The target was adenylate kinase from Planctomycetota.

Target sequence: MRIILIGPPGAGKGTQCERLVNFLRVPHLSTGEMLRAAIAQKTTEGKEASSYMEAGQLVPDQLVLGLVTRRLKGQDCRRGCLLDGFPRTINQAEMLDDLLERQAMSVDGVIELSVPQEELVRRMLARKREDDSPEVFARRIESFERQTAPLLEYYELQGKLRTVNGLGSADDIFERVRQAIRAFRRAKR

Starting binder sequence: QEEEEIDEDLALFIDIFERALESASSEEEKPEIVKIAKEAAYYLFDDNDEAWEQFASELKRLAQ

Here is the predicted structure of the unmutated complex.
């Protein structure tokens, strides 16, 4: 199964990704990890990405897609993967769908972790003890929501989106994630 | 081991954005560089909320 996990800052996405990859027995494709590793190892893509950053410029979508494309060609991804941090925009989602279609593959489901903004801010503030800025956290959350709204609609119109309540313990949240996976398996049949 | 890798990544990216800020032609360029750095952090550290928070704190310090 090829699953996309989407969640705002502070939602506990990392914990759910760990549990979900163990449950599905698929590779975890973290774009953050891939991009950081490429830059640290000074690969061709890493050098290109760091050049954009050093020039105060955005990393282009095509560069990020290049990293994801190469990782998806790995033999360990033949039976599926968990995509984390990509796609983040409708443009990236369309590019991913085109890539997968050429290989007779598709995204099987998209899970959104839903947490109220007030709860996300509270969680972030509880972890910090020094220089704390609720407005910075709120703006990060608002930016995430603004960027992801078209993306969520894109997959919802395909019948591939399930929204999971991200309130409660990590175990309670993962039970809801597991139920979403079961729903995707039934729909895939 | 994962914690050590994240700390090394934080130091690397703080250095990258410090150089970007130092290369600014004027104080007027710095807000745009900070904006770009925040978007890069969104890509770089969205899998680790604690790392993102540490990066954002350092970015605020560098921009002062």
């Amino acid at each position: 199964m090829r699953i996309i996990l989407i969640g705002p800052p502070g939602a506990g996405k990392g914990t759910q990704c760990e549990r979900l990859v163990n449950f599905l027995r698929v590779p975890h494709l973290s774009t953050g990890e891939m991009l950081r590793a490429a830059i640290a190892q000074k690969t061709t893509e890493g050098k290109e990405a760091s050049s954009y950053m050093e020039a105060g410029q955005l990393v282009p979508d095509q560069l990020v897609l290049g990293l994801v494309t190469r990782r998806l060609k790995g033999q360990d991804c033949r039976r599926g993967c968990l995509l984390d941090g990509f796609p983040r925009t409708i443009n990236q989602a369309e590019m991913l769908d085109d890539l997968l279609e050429r290989q007779a593959m598709s995204v099987d489901g998209v899970i959104e972790l839903s947490v109220p903004q007030e709860e996300l801010v509270r969680r972030m503030l509880a972890r910090k003890r020094e220089d704390d800025s609720p407005e910075v956290f709120a703006r990060r959350i608002e930016s995430f929501e603004r960027q992801t709204a078209p993306l969520l609609e894109y997959y919802e119109l395909q019948g591939k989106l399930r929204t999971v309540n991200g309130l409660g313990s990590a175990d309670d949240i993962f039970e809801r994630v597991r139920q979403a996976i079961r729903a995707f398996r039934r729909a895939k049949r | 081991q994962e914690e050590e890798e994240i700390d090394e990544d934080l130091a690397l990216f703080i250095d990258i954005f410090e150089r970007a800020l130092e290369s600014a032609s004027s104080e007027e360029e710095k807000p745009e560089i900070v904006k770009i750095a925040k978007e890069a952090a969104y890509y770089l550290f969205d899998d680790n909320d604690e790392a993102w928070e540490q990066f954002a704190s350092e970015l605020k310090r560098l921009a002062q």

Every structure and every effect on binding described here was computed, not measured.

The first design, A40N, was predicted to strengthen binding greatly. The binder's Ala40, in helix 2, had made no stable contact. Asn40 hydrogen-bonded to the backbone of target Gln57 and Val59 and rested against Leu58. An amide can both donate and accept hydrogen bonds, which probably suited this loop's available backbone. The binder's Tyr43 also reached target Asp61 and Val64, while its Phe17 left target Met53. This became the running best.

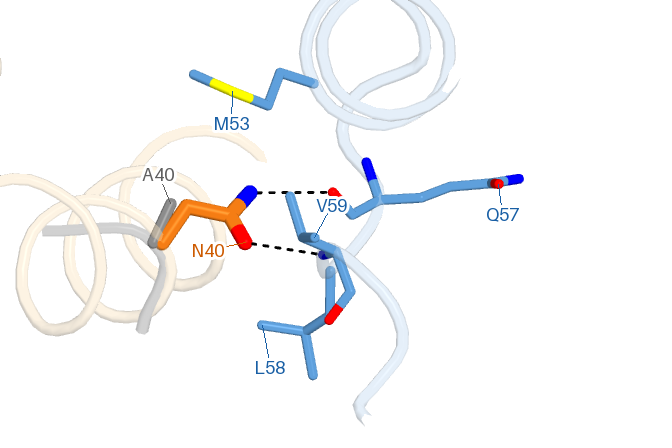
A40N beside target Met53, Gln57, Leu58 and Val59, with the old side chain gray, the new one orange and target residues blue. Each close-up shows one of several predicted models, with close polar atoms joined by dashes; the text counts only contacts that most of the models share.

With I6E + F13A + D47L, predicted affinity was far lower. In helix 1, Ile6 had touched target Arg36, and Phe13 had covered target Arg36, Ile39 and Met53. The binder's loop residue Asp47 had formed a salt bridge with target Arg36 and a hydrogen bond with Ser30. No replacement held a contact, and the binder shifted. Stripping several partners from Arg36 at once plausibly caused the drop.

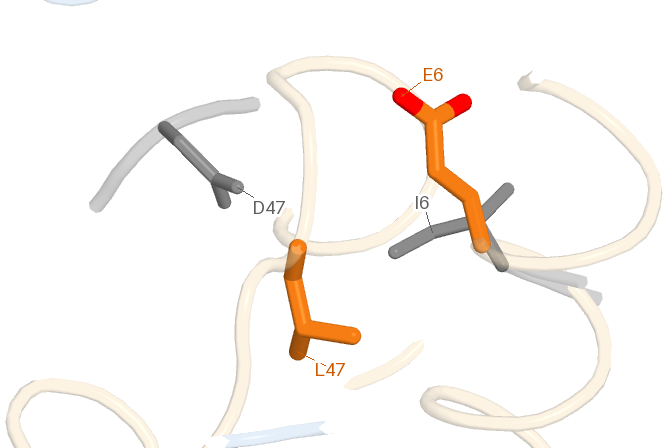
D47L and I6E, with the old binder overlaid on the new pose and no target residue near enough to draw.

P31A left predicted binding essentially unchanged. Neither proline nor alanine at this helix 2 position engaged the target, and the change was not kept.

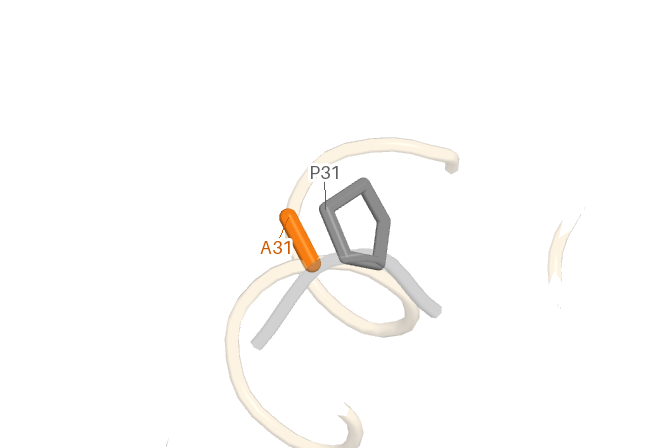
P31A, with no target residue near enough to draw.

I6R + N40A + L44M was strongly disfavored by the calculation. The binder could not be placed reliably, so only the old contacts offered clues. Alanine could not make Asn40's side-chain hydrogen bonds, and Arg6 put a positive charge where isoleucine had touched target Arg36. Methionine replaced a helix 2 leucine nestled against target Leu35, Arg36 and Met53. Undoing A40N likely contributed.

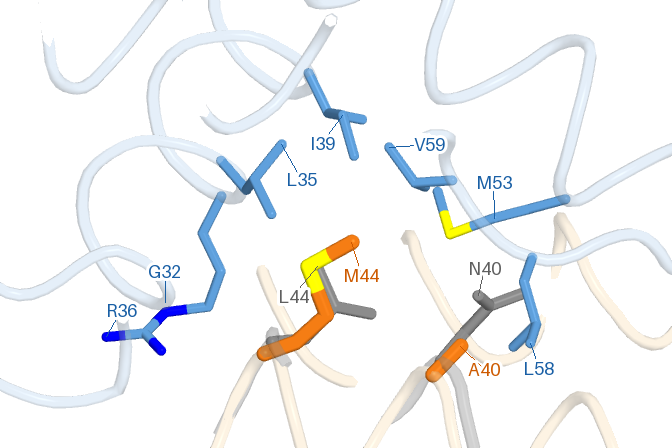
L44M and N40A with target Gly32, Leu35, Arg36, Ile39, Met53, Leu58 and Val59.

L12E + D46E + Q54M was expected to be a much weaker binder. Glu12 laid a charge against target Ile39 and Ala40, a nonpolar patch probably better suited to leucine. In the binder's loop, Glu46 kept aspartate's salt bridge to target Lys13 and added one to Arg88, while Met54 in helix 3 lost a glancing contact with target Arg129. The binder's Leu44 also came off target Met53. The extra salt bridge did not rescue the combination.

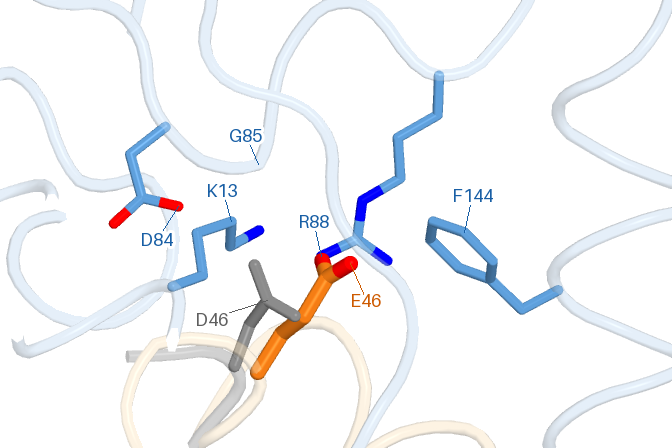
D46E with target Lys13, Asp84, Gly85, Arg88 and Phe144.

For N40Y + D49V + Q54W, predicted binding was much weaker. Tyr40 retained the hydrogen bonds to the target loop and packed more broadly, but the binder's Glu39, Tyr43 and Asp47 lost contacts with target Leu58, Asp61 and Ser30, respectively. In helix 3, Val49 gave up aspartate's hold on target Pro9 and Gly10 and only grazed Arg127, and Trp54 found no partner. The bulky tyrosine may have disturbed its neighbors, though its effect was not isolated.

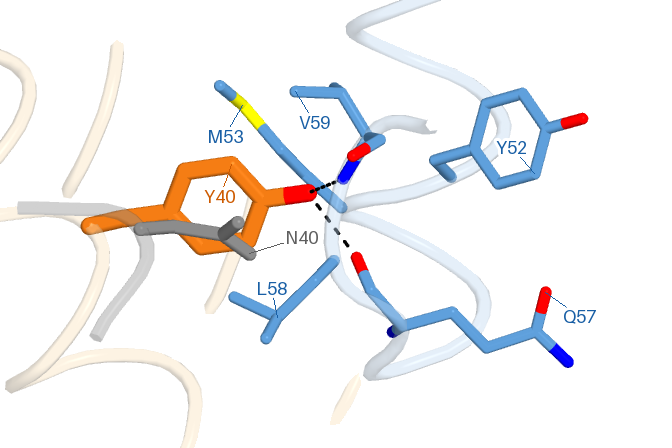
N40Y with target Tyr52, Met53, Gln57, Leu58 and Val59.

I36N made no appreciable difference to predicted affinity. Ile36 in helix 2 had lain against target Gly56, Gln57 and Leu58. Asparagine stayed against the latter two and hydrogen-bonded to the backbone of Gly56, which the binder's Ile33 now touched. The new bond perhaps only repaid the cost of removing water from the amide. A40N alone remained the running best.

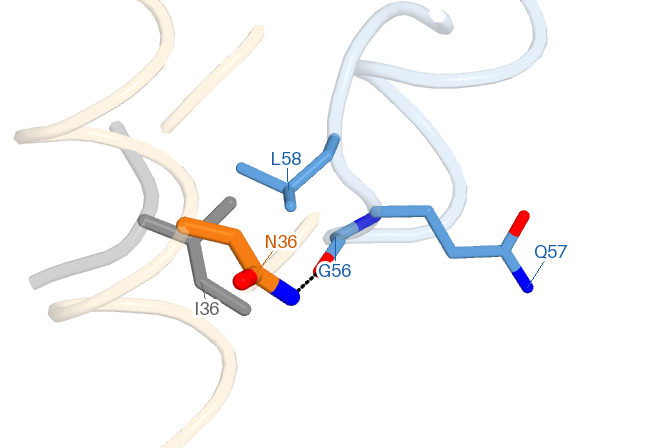
I36N with target Gly56, Gln57 and Leu58.

F45D was predicted to weaken binding sharply. Phe45, at the end of helix 2, had leaned on target Arg36. Aspartate might seem a natural partner for arginine, but no dependable complex emerged. The ring probably supplied packing, against the arginine or within the binder, that a small charged group could not replace.

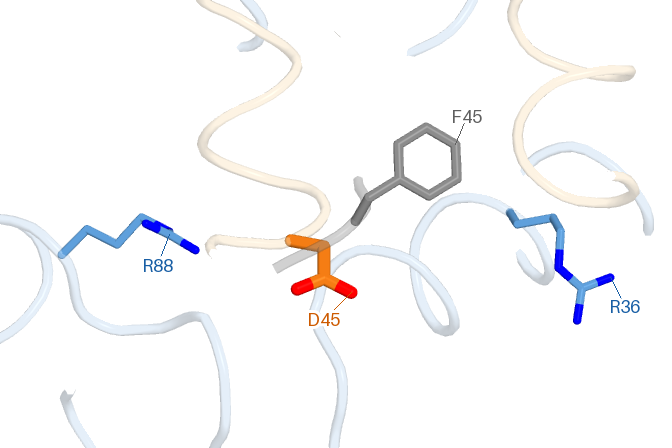
F45D with target Arg36 and Arg88.

I16A + E53R + S57Q gave lower predicted affinity. Shortening Ile16 in helix 1 kept its contact with target Met53 but lost Glu54. In helix 3, Arg53 traded glutamate's salt bridge to target Arg127 for one to Asp132, touching Met124 but approaching the like-charged Arg129. Gln57 gained a hydrogen bond to target Asp131, while the binder's Leu44 lost target Met53. The new polar contacts apparently did not cover the losses.

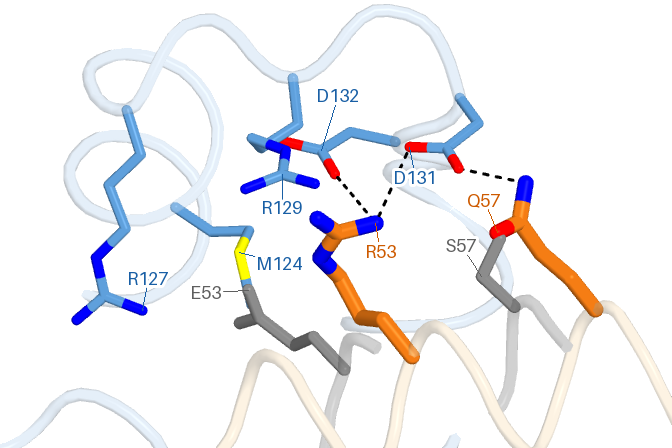
E53R and S57Q with target Met124, Arg127, Arg129, Asp131 and Asp132.

The calculation heavily disfavored I16W + Y43N + L44I. Trp16 touched more of the target, and Ile44 kept leucine's partners. Asn43 in helix 2 hydrogen-bonded to target Arg88 but lost tyrosine's packing against Val64 and Arg88 and its bonds to Asp61 and Gln92. The binder's Leu12 and Ala20 also lost their contacts. An underfilled site at 43 or crowding at 16 could explain the result.

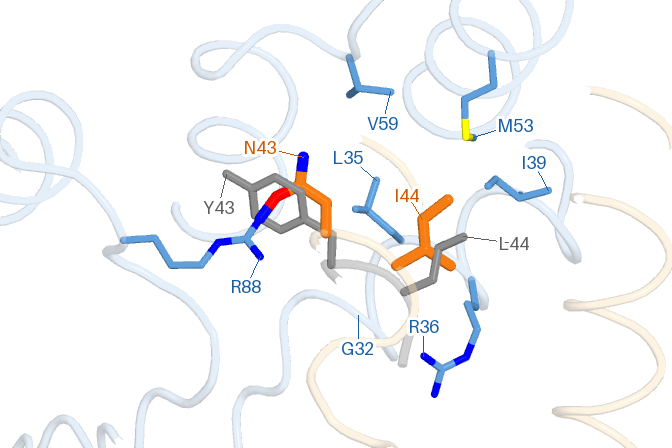
Y43N and L44I with target Gly32, Leu35, Arg36, Ile39, Met53, Val59 and Arg88.

Predicted binding was far weaker with R19W + A20R + E39L. The binder's Arg19 had formed a salt bridge with target Glu54, Ala20 had sat against that same residue, and Glu39 had touched target Leu58. The new complex was too uncertain to interpret, though losing the bridge and enlarging a closely packed alanine were plausible causes.

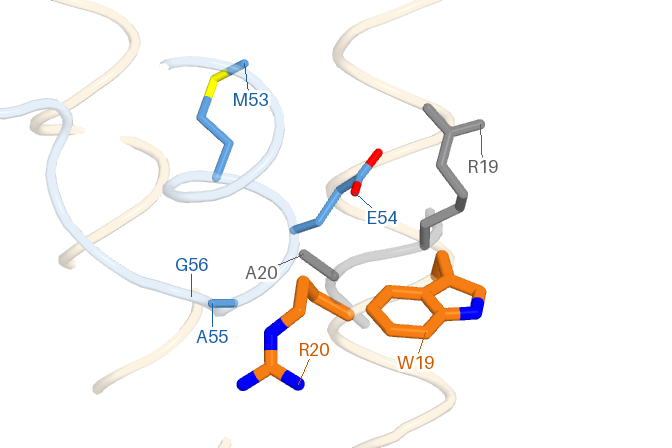
A20R and R19W with target Met53, Glu54, Ala55 and Gly56.

I16Q + A20E + E50L was also expected to bind much more weakly, again without a trustworthy placement. Gln16 put a polar group where isoleucine had met target Met53 and Glu54, and Glu20 risked repelling Glu54. The binder's Glu50 had only brushed target Arg127, so the helix 1 changes seemed the likelier cause.

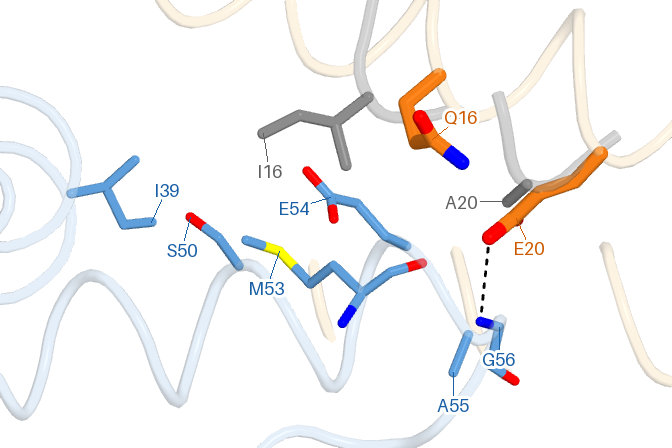
I16Q and A20E with target Ile39, Ser50, Met53, Glu54, Ala55 and Gly56.

D9P + E39G + D46A lowered predicted affinity. Pro9 still touched target Arg36 but lacked aspartate's salt bridge, Gly39 scarcely reached target Leu58, and Ala46 lost the bridge to target Lys13. Proline and glycine also tend to destabilize helices, so both charge pairing and the fold may have suffered.

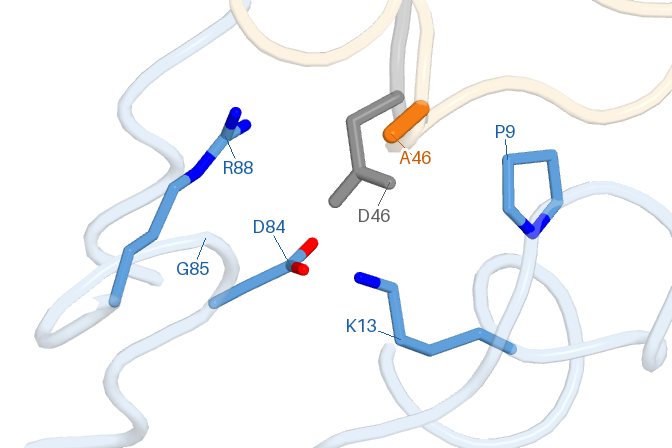
D46A with target Pro9, Lys13, Asp84, Gly85 and Arg88.

I36N + E50D + A56M raised predicted affinity. Asn36 again bonded to the backbone of target Gly56. In helix 3, Asp50 turned a marginal contact with target Arg127 into a salt bridge, while position 56 stayed off the target. The binder's Tyr42 also gained packing against target Arg140. Since I36N alone had been neutral, the gain presumably needed at least one of the other changes. All three joined A40N in the running best.

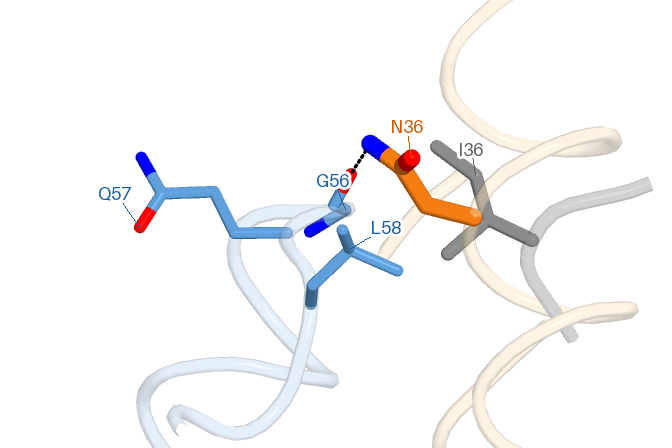
I36N beside target Gly56, Gln57 and Leu58.

F13I + Y43M + D49L was predicted to strengthen binding over that running best. Ile13 kept target Arg36 and Met53 but let go of Ile39. Met43 gave up tyrosine's hydrogen bonds and settled against target Leu35, Val59, Val64 and Arg88. Leu49 exchanged polar contacts with target Gly10 and Arg140 for packing against Arg127 and Phe137. Better nonpolar fit probably outweighed the lost bonds, though no single change could be credited. All three were kept.

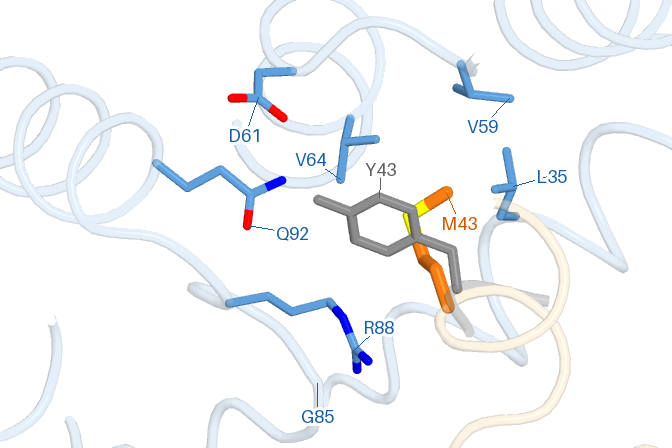
Y43M with target Leu35, Val59, Asp61, Val64, Gly85, Arg88 and Gln92.

The best design overall was F13I + I36N + A40N + Y43M + D49L + E50D + A56M, with a confidently modelled interface and far higher predicted affinity than the start.

Final binder sequence: QEEEEIDEDLALIIDIFERALESASSEEEKPEIVKNAKENAYMLFDDNLDAWEQFMSELKRLAQ

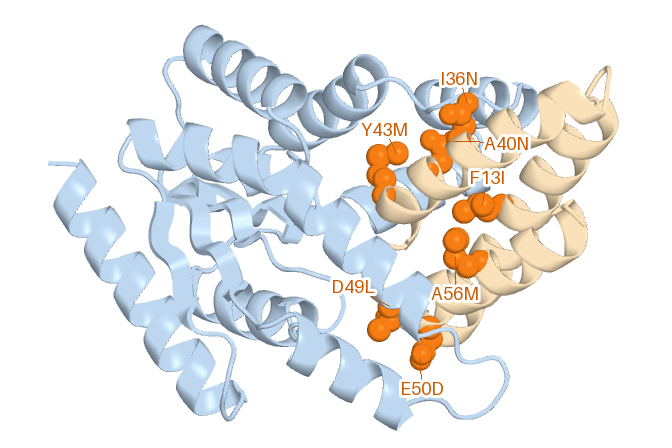
The final complex, with the target pale blue, the binder pale orange and side chains that differ from the start as orange spheres.

For this target, the predictions most clearly favored asparagine at binder position 40, bonding to the backbone of target Gln57 and Val59, and phenylalanine over aspartate at 45, against target Arg36. Binder position 36 accepted either isoleucine or asparagine.

The remaining preferences came from combined changes and were less certain. The favored binder placed nonpolar side chains at 12, 13, 16 and 44 over the target surface around Leu35, Ile39 and Met53, methionine at 43 against target Val59 and Val64, and leucine at 49 by target Phe137. Its charges complemented the target's: acids at 9 and 47 for Arg36, at 46 for Lys13 and Arg88, and at 50 and 53 for Arg127, plus arginine at 19 for Glu54. The predictions disfavored combinations that stripped partners from target Arg36, made binder positions 12 or 16 polar, put large side chains at 20 or 40, or introduced proline and glycine into the contacting helices, and extra contacts alone did not ensure stronger predicted binding.